# Reading an Antibody Interface with a Bacterial HPr Domain

The starting design is an antibody Fv set against a bacterial HPr domain-containing protein, with its three VH loops supplying most of the interface and VL sitting alongside.

Target sequence: MTEKQVKIVNRLGLHVRPATAFAQIAGKYKSNILVIKDGQTINAKSSIELLTLAAIEGTVLTIKADGDDAEEAANALVKLVESKFGEE

Starting design: VH: QVQLVQSGAEVKKPGSSVKVSCKASGGSFLFHAISWVRQAPGQGLEYLGYIVPLIGIGNYNEKFKGRVTITADKSTSTAYMELSSLRSEDTAVYYCARERLSDDDDYIALAVWGQGTMVTVSS VL: DVVMTQSPLSLPVTLGQPASISCRSSQSVVSGVYWNQLNWFQQRPGQSPRRLIYKISNRASGVPDRFSGSGSGTDFTLKISRVEAEDVGVYYCMQIRGSKTTFGQGTKLEIK

This is the structural model for those sequences.
Amino acid sequence: MTEKQVKIVNRLGLHVRPATAFAQIAGKYKSNILVIKDGQTINAKSSIELLTLAAIEGTVLTIKADGDDAEEAANALVKLVESKFGEE
Amino acid sequence: QVQLVQSGAEVKKPGSSVKVSCKASGGSFLFHAISWVRQAPGQGLEYLGYIVPLIGIGNYNEKFKGRVTITADKSTSTAYMELSSLRSEDTAVYYCARERLSDDDDYIALAVWGQGTMVTVSS
Amino acid sequence: DVVMTQSPLSLPVTLGQPASISCRSSQSVVSGVYWNQLNWFQQRPGQSPRRLIYKISNRASGVPDRFSGSGSGTDFTLKISRVEAEDVGVYYCMQIRGSKTTFGQGTKLEIK
């Protein structure tokens, strides 16, 4: 079980385009991946569930990954968030 | 499923402002970017900017920065575009358009379009 | 700033024949990068634009399979394998690059 925290740093937060990017990158990995915000836990591979987090700039998310590629998956998702999903 | 219905045509004098509304129905409002696009008569499409209603901050094409304000009212599921200091060159049809997820969980930009609002600027 | 250049700007075509529309971007589109996408829209006479192709080659729901998109880098193509009367209209390519969205000038397809 790999656990990492990441802060949303793009101005527009986790709207449809960033949520889709997150889910599709997560989907490239075999690990089970969860995202946690304020006690709400969702499947990181679901764009619709990610949207329900209503995560805005400054929101801290916890990424939990379990599986053989868990560390690689978590690192890729942290890097995506820290790159602002290619946004401002 | 989601529909975007825009306010009616407007005739404006140079130097005034116009505010066009875009009411979303039949779907989620808060998390989907709503974009504004205009089309002058006989011309191509020109992107103005967008808003994510949950966030409430507009992102604008630099060409229009300072003249365009994009807002959203969460309680009525309505986005607005206001263009100030109108000129005859601003005569155009103004469209709103919204992103969506496909059934295969893919991102589709400008997937749903409003019917357009004609804004005529004349002396 | 991204510049999207379409050719031709006017495309007269005979019913039943193929049509091809080119779109060139001043900035590369990187495949598999979700914040950097190339899309195509159709605007029939008197109508709002509608989505046609997203992410270079994915046909939107309800779009006939005679429409296809292809390309990479800076060069992209929309093809119609057999033009029908309902295909008359203006076709726009569009690039999303981060928070920025840019349209091409449009290509007017008409039946000659």

Numbering is sequential along each chain. Binder residues are marked VH or VL, and unmarked residues belong to the target. Both the complexes and the binding outcomes here are computed, not measured.

CDR-H1 and CDR-H3 gather around the target's Val16, at the start of a helix. CDR-H2 covers the loop residues Leu12 and His15, while CDR-H3 also reaches Ser47, and CDR-L1 lies against Ala21 and Gln24. Each trial mutates the best design so far, called the parent, and is compared with it.

## CDR-H3 and the VL loops

Trial 1. VH Leu101 rests against Val16 and Ser47. What happens when VH L101E puts a carboxylate there?

Prediction: The mutation is expected to reduce affinity, and the variant cannot be placed reliably on the target. A charge probably pays too much to shed its water beside the nonpolar Val16.

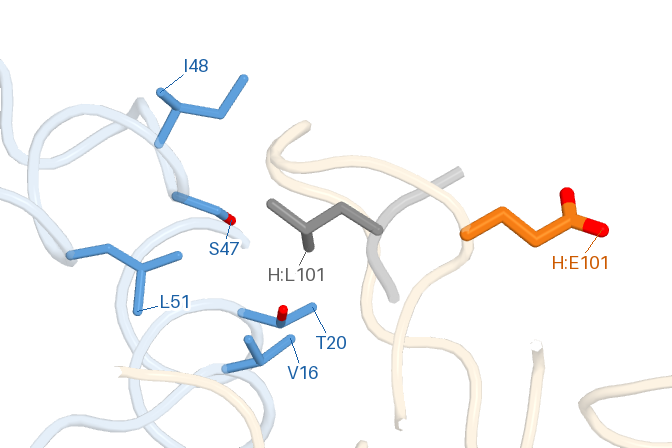
VH L101E is overlaid on the parent's pose near Val16 and Ser47, with the old side chain gray, the new one orange and target residues blue. Dashes in these pictures mark polar contacts in a single prediction; some don't hold up in repeat predictions, and the text doesn't count them.

Trial 2. VH Glu99 hydrogen-bonds to His15 and touches Val16, while VL Tyr34 lies on Ala21 and Gln24. How do VH E99L and VL Y34Q fare together?

Prediction: The predicted effect is negative, with no dependable model of the complex. Leucine cannot make glutamate's hydrogen bond, though either mutation could be responsible.

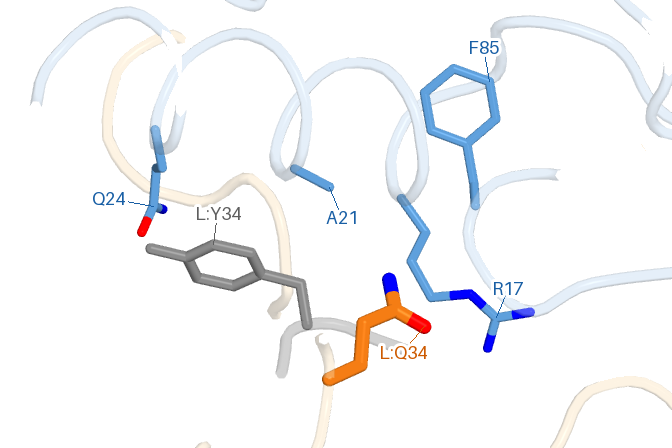
VL Y34Q is overlaid on the parent's pose beside Ala21 and Gln24.

Trial 3. VH Tyr107 spans Val16, Arg17 and Thr20. What does the added flexibility of VH Y107G bring?

Prediction: A predicted loss, and an uncertain binding arrangement. Glycine likely leaves this stretch of helix uncovered and loosens the loop.

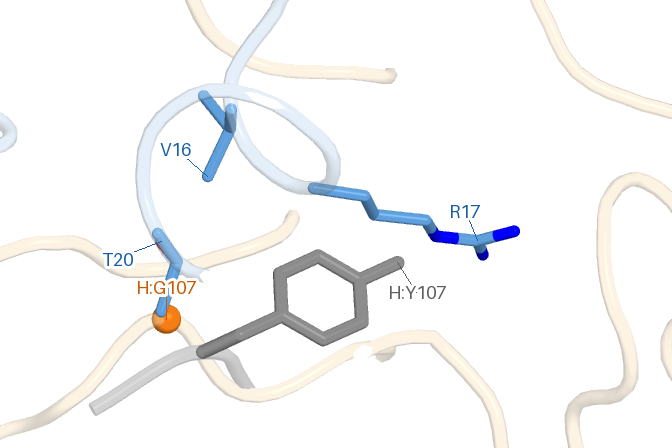
VH Y107G is shown with Val16, Arg17 and Thr20.

Trial 4. Suppose VH Y107R instead replaces that ring with a long, positively charged side chain. How does the same patch respond?

Prediction: Predicted affinity is lower, and no clear pose emerges. Losing the ring may again be the cost, perhaps compounded by repulsion from Arg17.

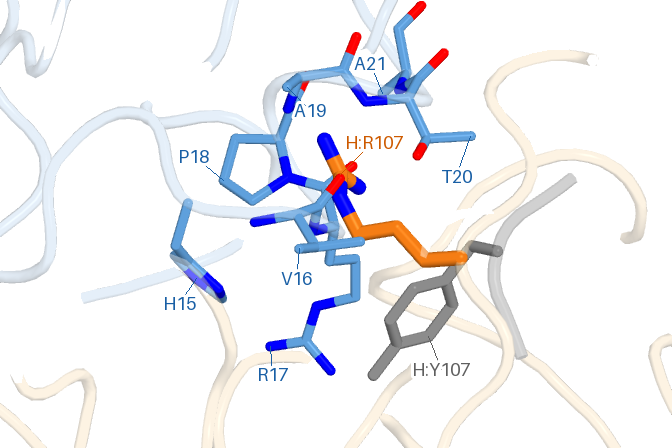
VH Y107R is overlaid on the parent's pose near Val16, Arg17 and Thr20.

Trial 5. VH His32 and VH Glu99 both touch Val16, and the glutamate also bonds to His15. What if VH H32F and VH E99W supply hydrophobic rings?

Prediction: The pair is expected to reduce affinity. Its contacts remain unresolved, but crowding and the loss of a polar partner for His15 are both plausible.

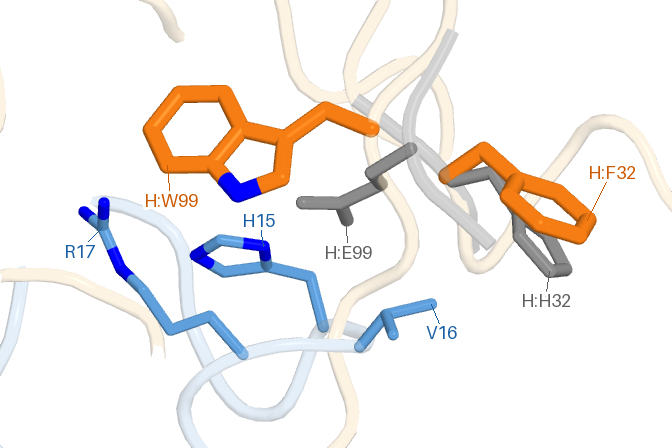
VH H32F and VH E99W are overlaid on the parent's pose beside His15, Val16 and Arg17.

Trial 6. VL Ser99 only grazes Arg17 and the target's tail, Gly86 to Glu88. Does VL S99P make a difference?

Prediction: It gives a predicted loss, without a trustworthy pose. Such faint contacts do not explain the result, although proline may distort the CDR-L3 backbone.

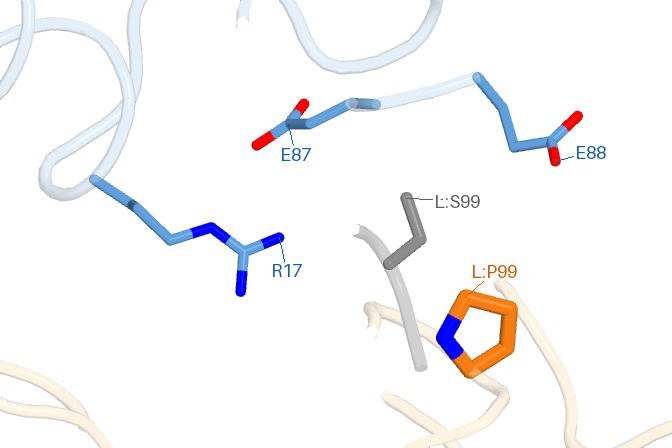
VL S99P is overlaid on the parent's pose near Arg17, Glu87 and Glu88.

Trial 7. VH Tyr107 covers Val16, Arg17 and Thr20, and VL Tyr34 continues along Ala21 and Gln24. What follows from VH Y107H with VL Y34K?

Prediction: The predicted effect is negative and the placement doubtful. Giving up both tyrosines may thin the packing along the helix, but their contributions cannot be separated.

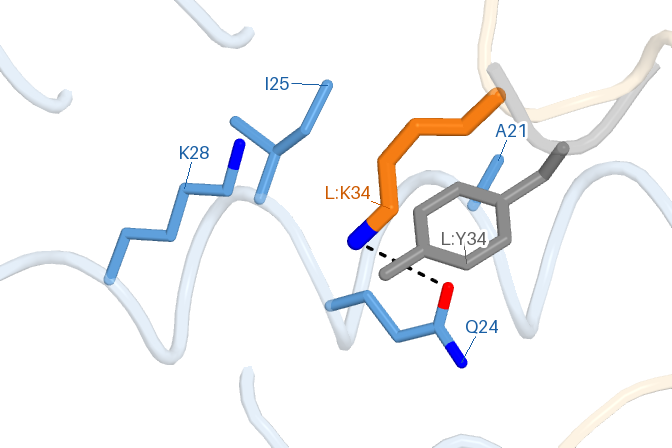
VL Y34K is shown with Ala21, Gln24, Ile25 and Lys28.

## CDR-H1 and CDR-H3 around Val16 and Ser47

Trial 8. VH Phe31 contacts Leu51 and Ala54, and its backbone hydrogen-bonds to that of Val16. What comes of trading aromatic for aliphatic with VH F31L?

Prediction: Predicted affinity is higher, and this variant becomes the parent. VH Leu31 keeps those contacts. Elsewhere, VH Leu101 and VH Asp105 reach Ile48 and VL Val33 meets Leu80, while VH Leu54 leaves Ala54 and VL Trp35 leaves Gly86. The smaller side chain may let the loops settle more comfortably.

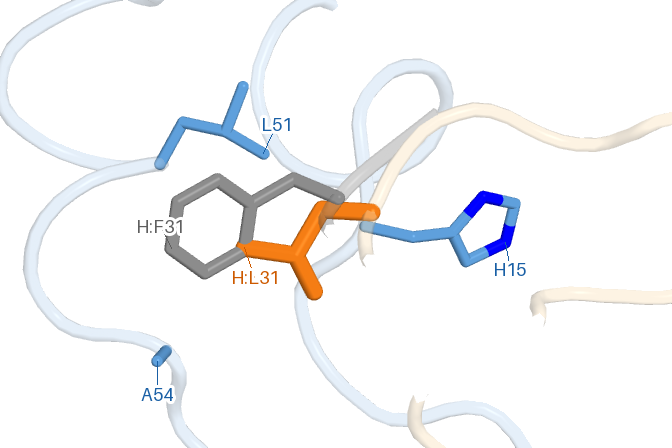
VH F31L is shown with His15, Leu51 and Ala54.

Trial 9. VH Leu101 now touches Val16, Ser47 and Ile48, and VL Ile96 brushes Arg17. How do the more polar VH L101R and VL I96N compare?

Prediction: A large predicted loss, with no settled pose. As with glutamate, a charge at VH position 101 probably suits its nonpolar neighbours poorly, though the VL mutation may contribute.

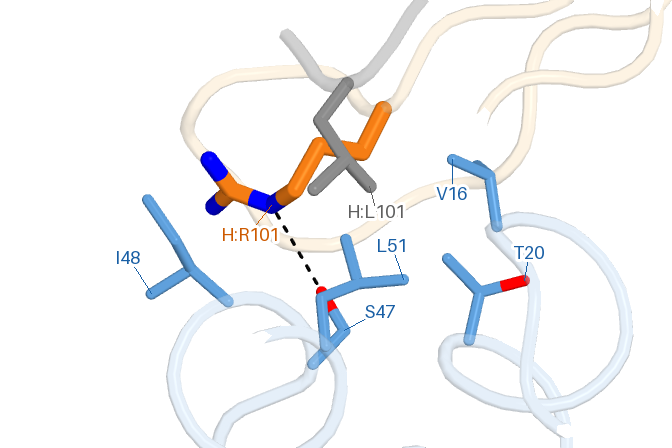
VH L101R is shown with Val16, Ser47, Ile48 and Leu51.

Trial 10. In this parent, VH Glu99 sits against Val16. What does the short hydroxyl side chain of VH E99S do?

Prediction: It is expected to reduce affinity sharply, and the complex cannot be modelled with confidence. Polarity alone seems insufficient here, so glutamate's reach or charge probably matters.

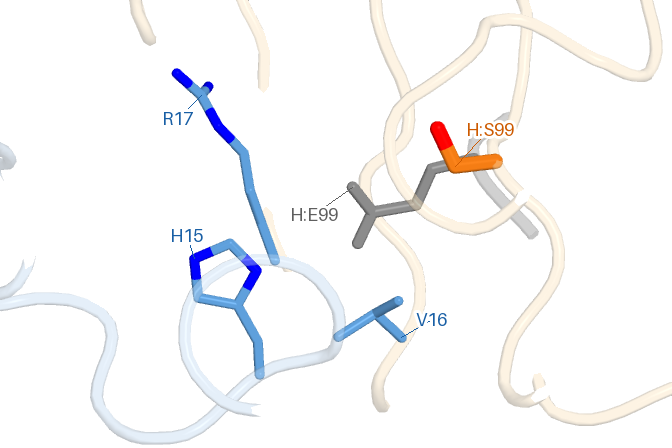
VH E99S is overlaid on the parent's pose beside His15, Val16 and Arg17.

Trial 11. VH Asp105 nestles against Ser47, hydrogen-bonding to its side chain and to the backbone of Ser47 and Ile48. What if VH D105K reverses the charge?

Prediction: Predicted affinity is lower. Lysine merely skims Thr20, Gln24 and Ser47, while VH Leu31 loses Ala54 and VL Val33 loses Leu80. The start of a helix exposes backbone NH groups, which likely favor an acceptor such as aspartate.

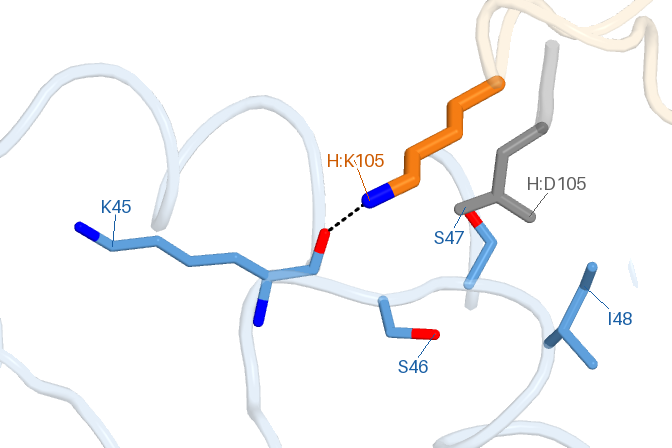
VH D105K is shown with Lys45, Ser46, Ser47 and Ile48.

## CDR-L1 and the VH loops

Trial 12. VH Ile55 contacts Leu12 and Ile56. VL Tyr34 now touches Arg17, Ala21 and Phe85, and hydrogen-bonds to the Phe85 backbone. What do two phenylalanines, VH I55F and VL Y34F, offer?

Prediction: The predicted effect is negative, and the geometry is uncertain. One ring may crowd Leu12, while the other retains tyrosine's bulk without its bonding hydroxyl. Neither is tested alone.

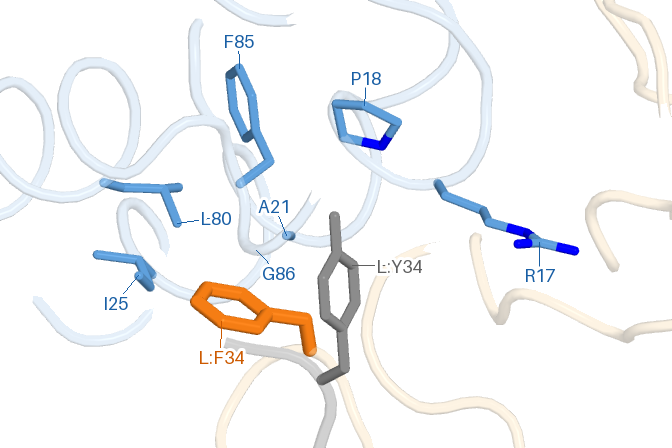
VL Y34F is shown with Arg17, Ala21 and Phe85.

Trial 13. Take that same VL Tyr34, together with VH Leu101 on Val16, Ser47 and Ile48. What happens when VH L101I and VL Y34V make both beta-branched?

Prediction: A large predicted gain, so both mutations join VH F31L in the parent. VH Ile101 touches Val16, Thr20 and Ser47, whereas VL Val34 makes no lasting contact. VH Asp105 loses its bond to Ile48, and VL Val33 leaves Leu80. Isoleucine may fit better, or removing tyrosine may relieve strain, but the contacts alone neither explain the size of the gain nor assign the credit.

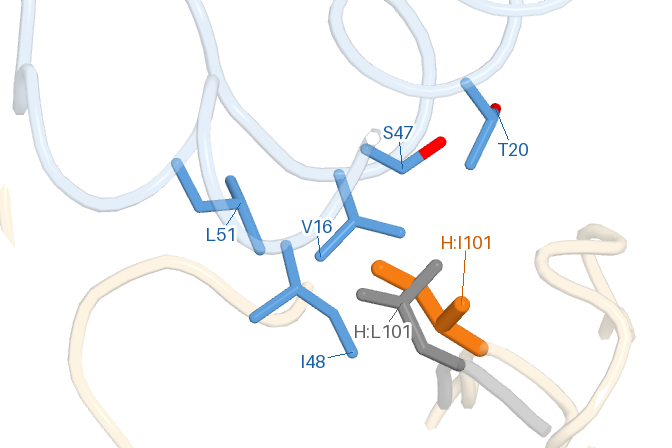
VH L101I is shown with Val16, Thr20, Ser47 and Ile48.

Trial 14. VH Asp105 still bonds to the side chain and backbone of Ser47, and VL Trp35 leans on Ala21. What results from adding one aromatic and removing another, with VH D105Y and VL W35G?

Prediction: Together they are expected to reduce affinity. VH Tyr105 shifts to Ala23, Gln24 and Gly27, its backbone bonding to Gln24, and VL Gly35 finds no stable partner. VH Asp103 and VH Asp104 pick up bonds to Ser47 and Ser46, but VH Tyr107 loses one to Arg17, and VH Ile101 trades Thr20 for Leu51. The new contacts apparently do not repay those surrendered.

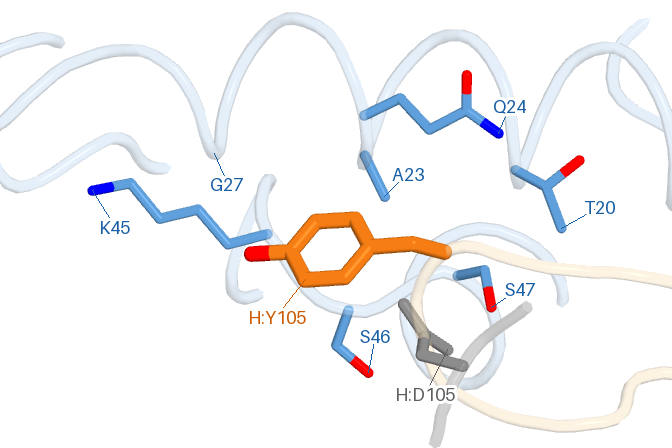
VH D105Y is shown with Ala23, Gln24, Gly27 and Ser47.

## The surface around His15, Val16 and Arg17

Trial 15. VH Leu31 touches His15, Leu51 and Ala54 and keeps its backbone bond to Val16. VH Ile101 meets Val16, Thr20 and Ser47. How do VH L31I and VH I101F, both still hydrophobic, perform?

Prediction: Predicted affinity is much lower, with no convincing pose. Shape seems to matter as well as hydrophobicity, whether the trouble is the earlier branch, the larger ring or both.

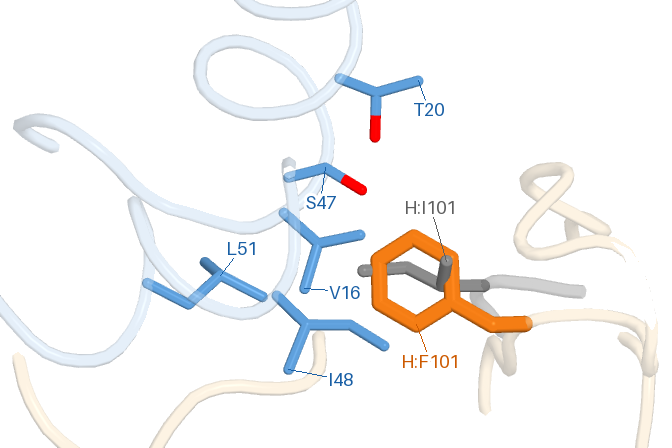
VH I101F is shown with Val16, Thr20, Ser47 and Leu51.

Trial 16. VL Ile96 makes only glancing contact with Arg17. What does moving its branch point with VL I96L do?

Prediction: Predicted affinity is essentially unchanged, and the parent stays. VL Leu96 now rests on Arg17, VL Val34 reaches Arg17 and Ala21, and VL Trp35 meets Phe85. Extra contacts evidently need not mean tighter predicted binding.

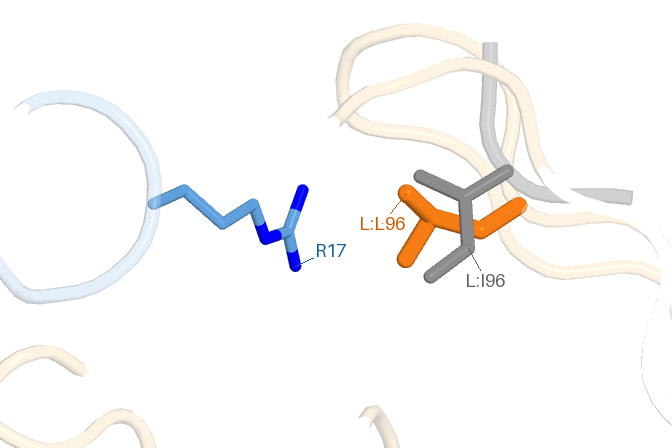
VL I96L is shown with Arg17.

Trial 17. VH Glu99 touches Val16 and, in this parent, forms a salt bridge with Arg17. What does VH E99L do on its own?

Prediction: The predicted effect is strongly negative, and the variant's position is unclear. Leucine, like serine, cannot pair with Arg17, which suggests that the carboxylate is what this site values.

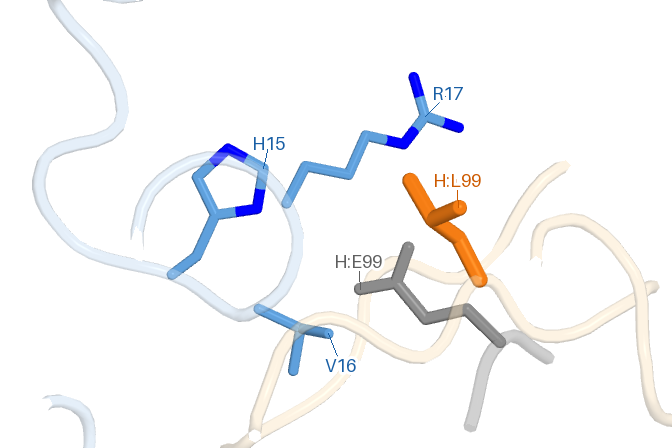
VH E99L is overlaid on the parent's pose beside His15, Val16 and Arg17.

Trial 18. VH Val52 fits against Leu12 and His15, and VL Ile96 sits at the edge of Arg17. What about a hydroxyl from VH V52S and an acid from VL I96D?

Prediction: A large predicted loss. VH Ser52 scarcely reaches His15, and VL Asp96 only grazes Arg17. VH Leu54 regains Ala54, but VH Leu31 loses its His15 contact and Val16 bond, and the VH Glu99 salt bridge disappears. Reduced packing, a second acid near Arg17, or both may unsettle the centre of the interface.

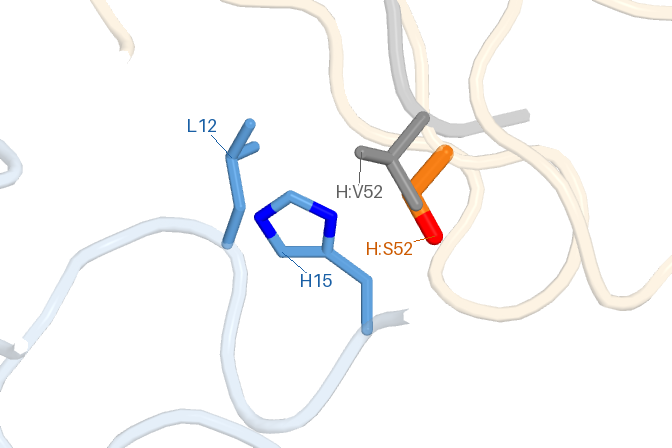
VH V52S is shown with Leu12 and His15.

## The interface as a whole

The best design is that of trial 13, carrying VH F31L, VH L101I and VL Y34V. Its predicted affinity is far higher than the starting design's, and its interface is modelled with moderate confidence.

Final design: VH: QVQLVQSGAEVKKPGSSVKVSCKASGGSFLLHAISWVRQAPGQGLEYLGYIVPLIGIGNYNEKFKGRVTITADKSTSTAYMELSSLRSEDTAVYYCARERISDDDDYIALAVWGQGTMVTVSS VL: DVVMTQSPLSLPVTLGQPASISCRSSQSVVSGVVWNQLNWFQQRPGQSPRRLIYKISNRASGVPDRFSGSGSGTDFTLKISRVEAEDVGVYYCMQIRGSKTTFGQGTKLEIK

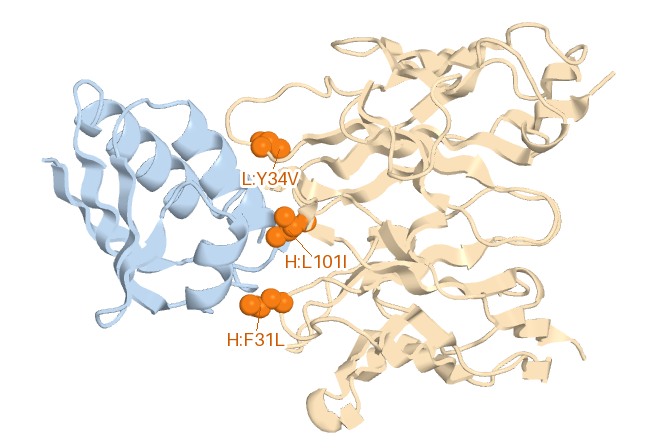
The final complex is shown with the target pale blue, the binder pale orange and the side chains changed by VH F31L, VH L101I and VL Y34V as orange spheres.

So what does this target want? The predictions favor medium-sized aliphatic side chains on its nonpolar surface: VH Leu31 against Leu51 and Ala54, and VH Ile101 against Val16 and Thr20. The evidence for that isoleucine is shared with the small VL Val34 at the rim. VH Tyr50, VH Val52 and VH Ile55 cover Leu12, although none is tested alone.

They also favor well-placed acids, with VH Glu99 beside His15 and Arg17 and VH Asp105 accepting hydrogen bonds from Ser47, and the ring of VH Tyr107 across Val16, Arg17 and Thr20.

The predictions argue against replacing those acids or that tyrosine, charging VH position 101, or putting proline at VL position 99. Paired mutations also caution against extra aromatic bulk near Val16 and Leu12. On this surface, matching shape and charge appears to count for more than accumulating contacts.